# Exploring a minibinder for a STAS/SEC14 domain-containing protein

The target is a STAS/SEC14 domain-containing protein from Cytophagales.

Target sequence: MPIPIVESQYTSMYYDEEKKLFEQFWYAESKLMTEEDYKQVHLSWVKKLIKHRYNIRRALLDNLHNFFEMSSELQQWHDQHIHQLVVQNLPDGLNLKVAIVASEDFLTQIGIEHTFLKNQQLNSNTYYFTDIREARDWIMKQQV

Starting binder: RRRRRRRRELEAEMKRLHREYMRQRIRIEEEARREGGAEAEAEAEREIDQLRDESGEIGLAIEERLR

Predicted structure:
Amino acid sequence: MPIPIVESQYTSMYYDEEKKLFEQFWYAESKLMTEEDYKQVHLSWVKKLIKHRYNIRRALLDNLHNFFEMSSELQQWHDQHIHQLVVQNLPDGLNLKVAIVASEDFLTQIGIEHTFLKNQQLNSNTYYFTDIREARDWIMKQQV
Amino acid sequence: RRRRRRRRELEAEMKRLHREYMRQRIRIEEEARREGGAEAEAEAEREIDQLRDESGEIGLAIEERLR
């Protein structure tokens, strides 16, 4: 049974210990999100990762309704403050498998891709989908 | 009314760009998986990088006109 890590009007994050699965879902209200809101939500999740030492081996990131366009500075910030800490604080962060459902918004999707490209190890384990069922099927088949 | 029509047309063009980008990205990834191997994957990444750069430039131009 997934437990909530962070819940907000913009995006919510869950952890399923049995599946070793981190889930993030984005909502249309993300269009109204500020960069400070973005930072606070993601820092909150990383703080809990460090405190609770979640054994995450799989990530499903549903960006279908992610309408928040990231500046290049915020993309850099995300890599430096979120991706690096996540990789450093997972049991085998070099082997984290990531499935991303692409955003319906083109420029948002491009920003997501650029953010992941900043981390070669994470990017090499990241795969993109246009359908959440395909993404979930793929991520659950990954050997961790 | 003419501004609203132009805006809708630009928004539709952005959606077509996005759909074509994702279609081509997925096609490139699938072809690389069929061929297999590290060289096929590296070539696919280079093709996707180029596709992303070209499509992104077009998307930014459309966004500028929407302002």

All structures and binding effects here are computed predictions, not experimental findings.

## Y21M

Y21, in the binder's first helix, lies against target F106, I110 and E113 and hydrogen-bonds to E113. How does Y21M rate as a change to binding?

Result: Very harmful, the prediction says, so the starting design stays. No reliable bound structure emerges. Methionine probably cannot replace both the broad ring and its hydrogen-bonding hydroxyl.

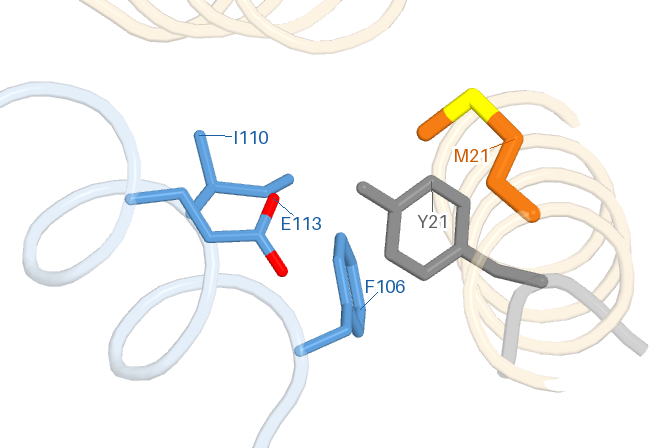
Y21M with target F106, I110 and E113; close-ups show the old side chain in gray, the new in orange and target residues in blue. In every panel, a dashed line is a polar contact in that particular model; only those that persist from model to model count as bonds in the text.

## M14W

Binder M14, in the first helix, rests against target F106. Would you keep the M14W variant or drop it?

Result: Drop it; predicted binding suffers badly. The binder finds no convincing placement, perhaps because rigid tryptophan is too bulky where flexible methionine fits.

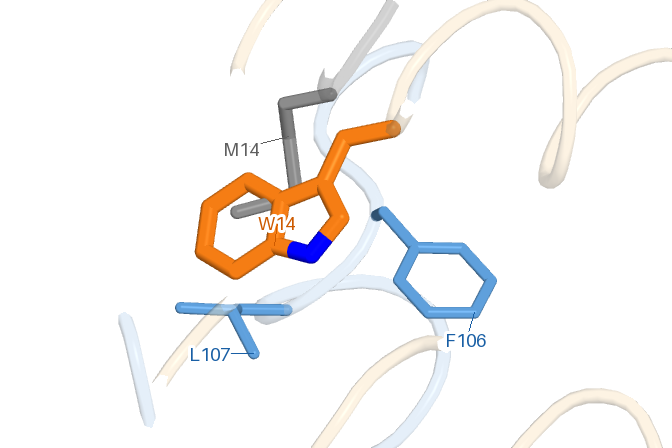
M14W with target F106 and L107.

## R52L

R52, in the binder's second helix, contacts target I110 and forms a salt bridge with E113. Does binding drop with R52L?

Result: Yes, it drops steeply in the prediction, and the swap is discarded. Leucine meets target E113 and H114, while binder Y21 loses touch with I110. The missing salt bridge is the likely cost.

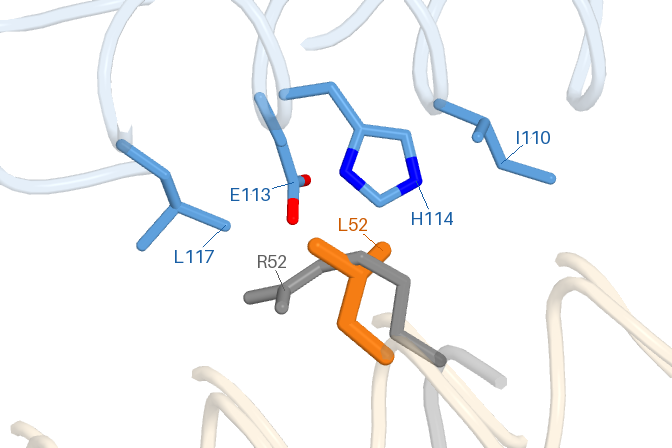
R52L with target I110, E113, H114 and L117.

## H18K, R25M and R33M

In the first helix, binder H18 hydrogen-bonds to the backbone of target S103 and touches E104 and F106. Binder R25 forms a salt bridge with target E113 and contacts Y128, while binder R33 meets target Y127. How do H18K, R25M and R33M rate together?

Result: Very harmful, by prediction, and none is kept. No dependable complex forms. Losing R25's charge is a plausible cause, but the swaps cannot be judged separately.

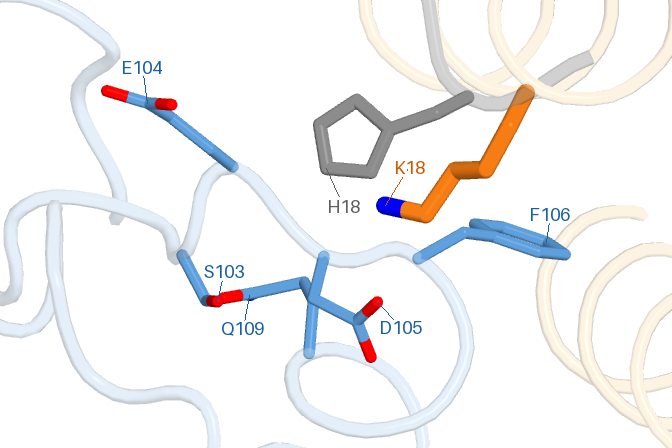
H18K, with the variant laid onto the earlier design's pose, beside target S103, E104 and F106.

## H18T, E29W and G56F

Binder H18 sits by target S103, E104 and F106. Binder E29, in the first helix, grazes target Y127 and Y128; binder G56, in the second, grazes F106. Would you keep H18T, E29W and G56F?

Result: Either way; predicted binding hardly shifts, so the starting design stays. T18 touches target E104 and F106, hydrogen-bonding to the latter's backbone. F56 meets target F106 and L107, and W29 makes no lasting contact. Binder M22 gains target Q109 while binder M14 loses F106, so gains and losses may cancel.

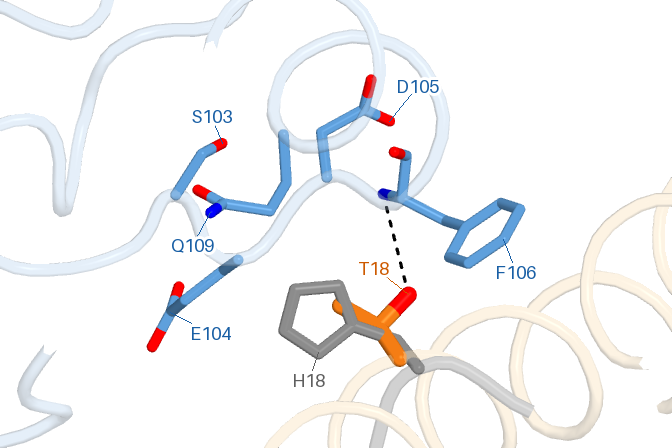
H18T with target S103, E104, F106 and Q109.

## H18N

Binder H18 touches target E104 and F106 and hydrogen-bonds to the S103 backbone. Does binding drop with H18N alone?

Result: No, predicted binding climbs, making this the best design so far. Asparagine hydrogen-bonds to the backbones of both S103 and E104 and still touches F106, while binder M22 gains target Q109. The compact amide seems well matched to this loop's backbone.

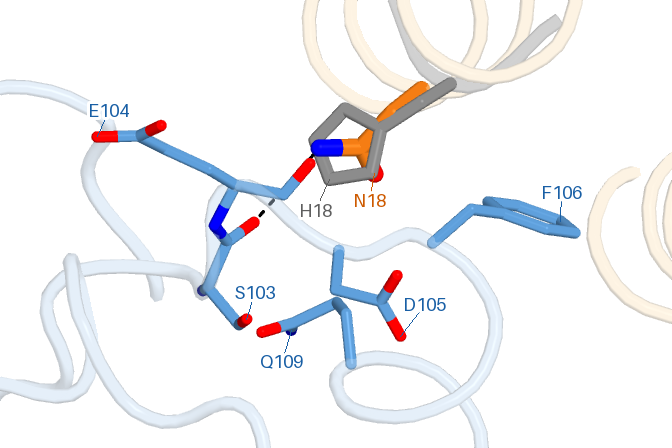
H18N with target S103, E104, F106 and Q109.

## L17Y, I26K and R33S

Along the first helix, binder L17 leans on target F106, binder I26 brushes target Y128 and T130, and binder R33 brushes target Y127. How do L17Y, I26K and R33S rate together?

Result: Predicted to be very harmful, so all are discarded. No trustworthy complex emerges. Crowding at 17 or charge at 26 could be responsible, but neither is isolated.

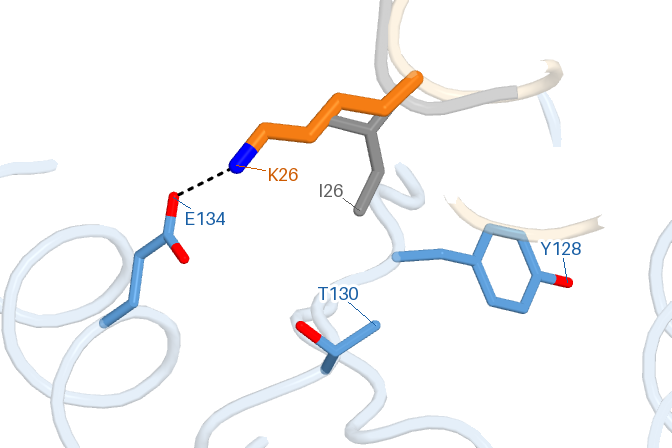
I26K with target Y128, T130 and E134.

## E29Q

Binder E29 makes only glancing contact with target Y128. Would you keep the E29Q variant or drop it?

Result: Keep it; predicted binding improves, and E29Q joins H18N in the best design so far. Glutamine lies against target Y127 and hydrogen-bonds to the Y128 backbone. Binder R33 settles against Y127, and binder E45 gains a hydrogen bond to target N123. Unlike glutamate, the neutral amide can donate a hydrogen bond, which may suit this strand.

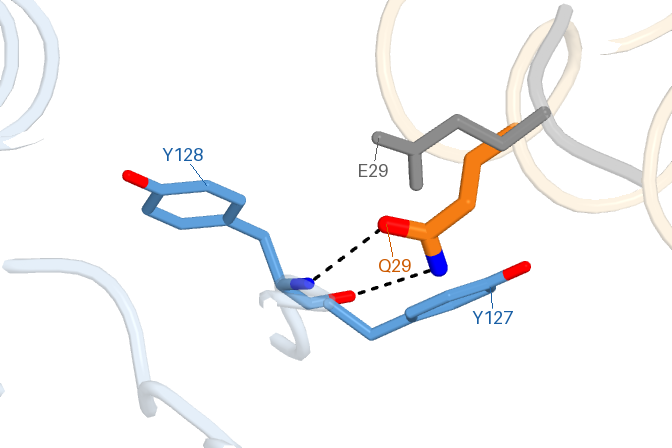
E29Q with target Y127 and Y128.

## I26S

Binder I26 now rests against target F129 and T130. Does binding drop with I26S?

Result: Yes, predicted binding drops, so isoleucine stays. Serine makes no lasting contact, and binder Q29 loses its hydrogen bond to target Y128. Isoleucine's nonpolar bulk probably steadies the helix against the strand.

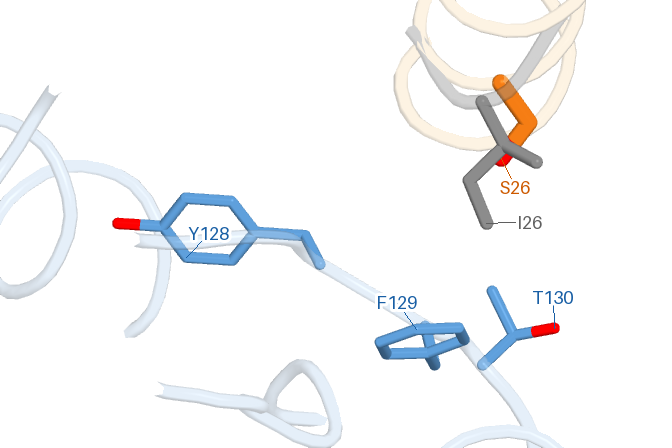
I26S with target Y128, F129 and T130.

## N18F

Binder N18 hydrogen-bonds to the backbones of target S103 and E104 and touches F106. How does N18F rate?

Result: Very harmful in the prediction, so asparagine stays. The ring touches target S103, E104, F106 and Q109 but makes no hydrogen bonds. Binder M22 loses Q109, while binder R52 and L60 gain contact with target E113 and L107, respectively. Extra contact apparently cannot replace the backbone bonds.

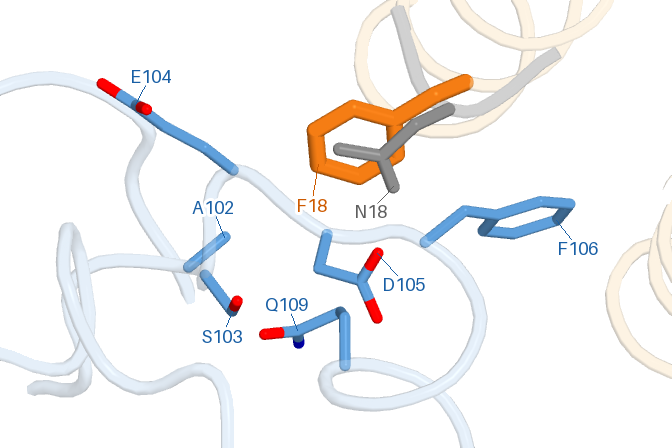
N18F with target S103, E104, F106 and Q109.

## R25E, R33Y and E63D

Binder R25 pairs with target E113 and touches Y128, and binder R33 meets target Y127. In the second helix, binder E63 touches target L107 and sits near the like-charged E69. Would you keep R25E, R33Y and E63D?

Result: Drop them; predicted binding suffers badly, with no credible bound arrangement. Turning the salt bridge with E113 into repulsion is a likely culprit, though R25E is not tested alone.

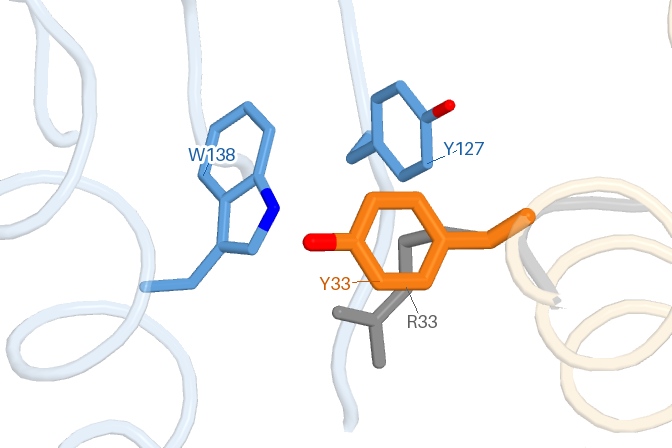
R33Y, with the variant laid onto the earlier design's pose, beside target Y127 and W138.

## E63P

Binder E63 contacts target L107, close to the negative E69. Does binding drop with E63P?

Result: Yes, it is predicted to drop, and the swap is discarded. Proline removes the like charge but also loses L107, and it may distort the helix.

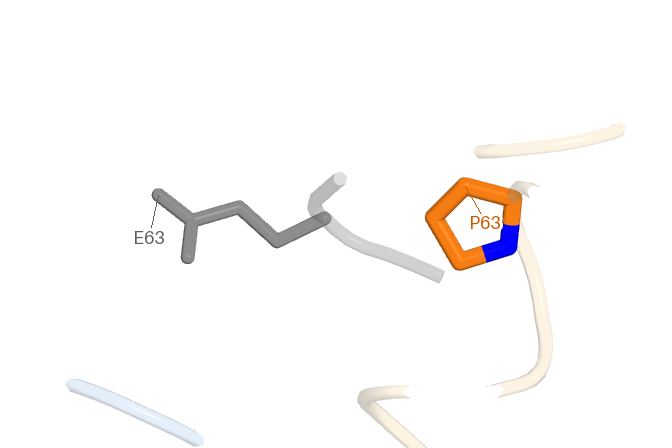
E63P, with the old binder laid onto the new pose and no target residue close enough to draw.

## R33I

Binder R33 lies against target Y127. How does R33I rate?

Result: Neutral, the prediction suggests, so arginine stays. Isoleucine also meets Y127, implying that this contact needs no charge.

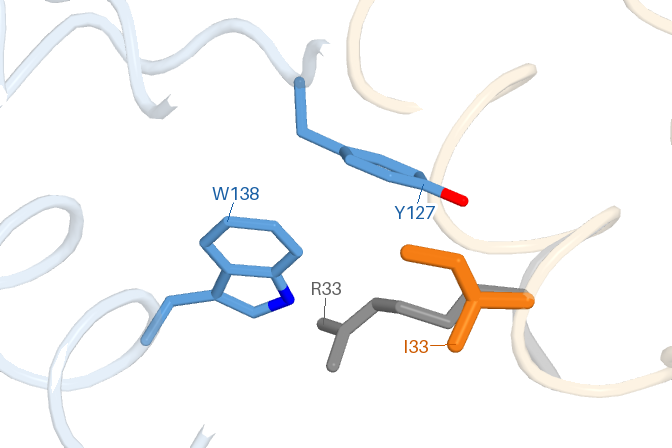
R33I with target Y127 and W138.

## E45K

Binder E45, in the second helix, hydrogen-bonds to target N123. Would you keep the E45K variant or drop it?

Result: Either way; predicted binding is about the same, and glutamate stays. Lysine makes no lasting contact, so the hydrogen bond seems to contribute little.

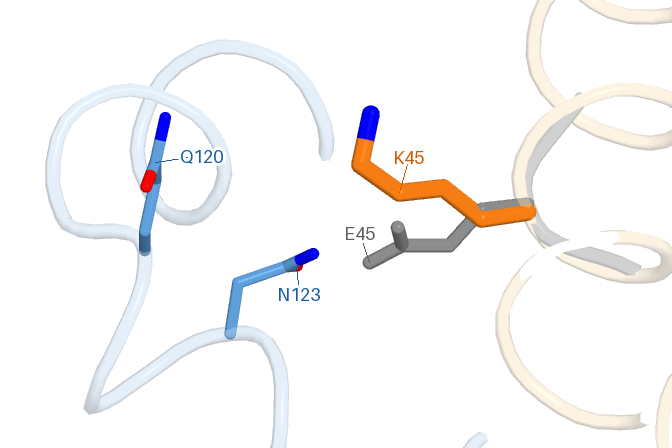
E45K with target Q120 and N123.

## R52H

Binder R52 touches target I110 and forms a salt bridge with E113. Does binding drop with R52H?

Result: Yes, predicted binding falls sharply, so arginine stays. Histidine touches target I110, H114 and L117 and hydrogen-bonds to the I110 backbone, while binder E45 loses target N123. Shorter and mostly uncharged, it loses the salt bridge, which the new contacts apparently cannot offset.

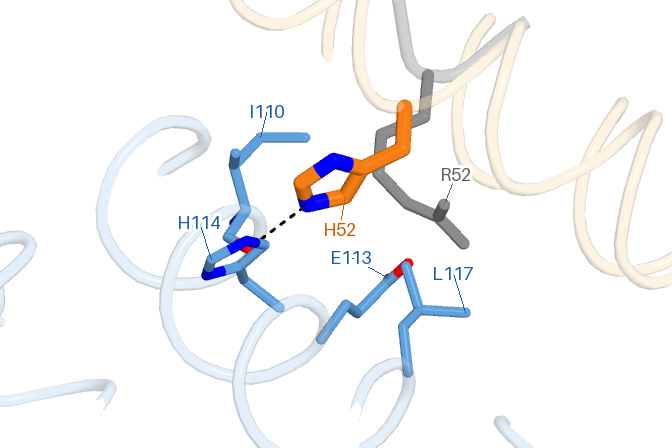
R52H with target I110, E113, H114 and L117.

## E45D

Binder E45 reaches target N123 with a hydrogen bond. How does the shorter E45D rate?

Result: Neutral, by prediction, and it is not carried forward. Aspartate holds no steady contact, again suggesting that this bond is dispensable.

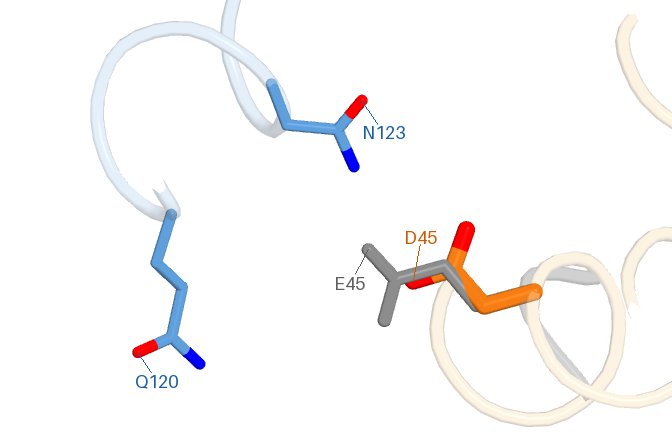
E45D with target Q120 and N123.

## R52A

Binder R52 lies along target I110 and pairs with E113. Would you keep the R52A variant or drop it?

Result: Drop it; predicted binding suffers greatly. Alanine only skims target F106 and I110. Binder I26 gains target Y128, and binder E45 loses target N123. As with leucine and histidine, the absent salt bridge is the likeliest explanation.

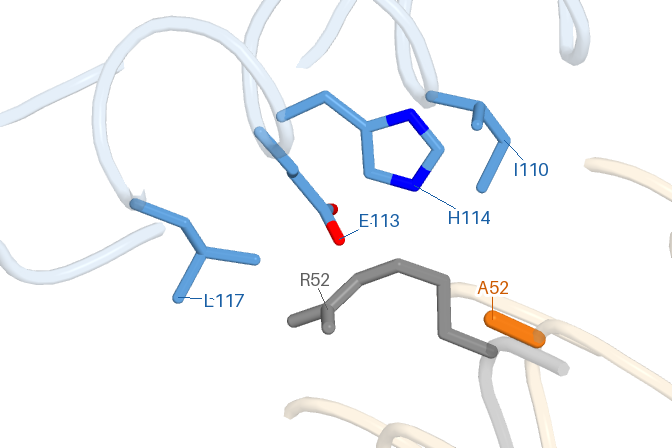
R52A with target I110, E113, H114 and L117.

## G56L, E63R and R65A

In the second helix, binder G56 grazes target F106, binder E63 touches target L107 near E69, and binder R65 has no lasting target contact. Does binding drop with G56L, E63R and R65A?

Result: No, predicted binding climbs, and all three are kept. L56 meets target I110, and R63 forms a salt bridge with target E69 while still touching L107. A65 stays off the target, and binder I26 gains target Y128. Added nonpolar contact and a repulsion turned to attraction could both help, but no swap can be credited alone.

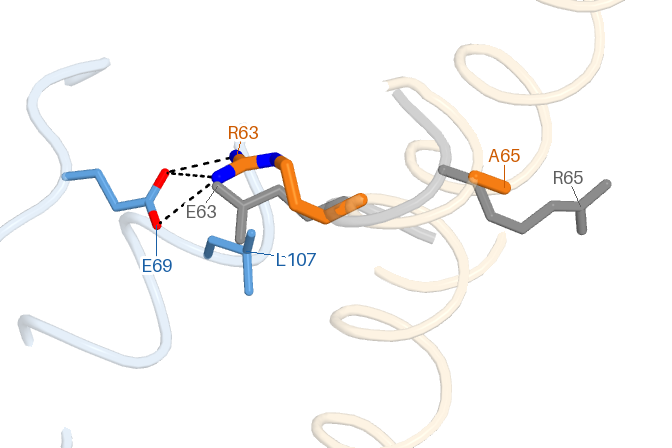
E63R and R65A with target E69 and L107.

## What this target wants from a binder

The best design overall carries H18N, E29Q, G56L, E63R and R65A. Its modelled interface is confident, and its predicted binding is far better than the starting design's.

Final binder: RRRRRRRRELEAEMKRLNREYMRQRIRIQEEARREGGAEAEAEAEREIDQLRDESLEIGLAIREALR

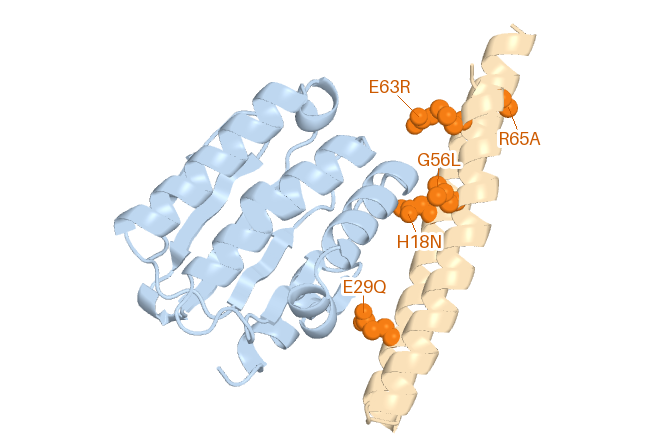
The final complex, with the target pale blue, the binder pale orange and side chains that differ from the start as orange spheres.

The predictions favor covering the target's nonpolar helical patch of F106, L107 and I110. Binder M14, L17, Y21, S55 and L56 lie here, and neither tryptophan at 14 nor methionine at 21 is tolerated.

They also favor positive charges facing the target's glutamates. Binder R52 and R25 pair with target E113, and binder R63 with target E69. The evidence is strongest at 52, where every replacement is predicted to weaken binding greatly; the arginines at 25 and 63 are supported only by combined swaps.

Neutral amides suit the target's exposed backbone: binder N18 at the S103–E104 loop and binder Q29 at Y128. Between them, binder M22 and I26 supply nonpolar contact around target T130. Binder position 33 also accepts isoleucine, and 45 accepts either charge.

The predictions argue against phenylalanine at binder position 18, serine at 26, proline at 63, and giving up a salt bridge or backbone hydrogen bond merely to touch more of the target.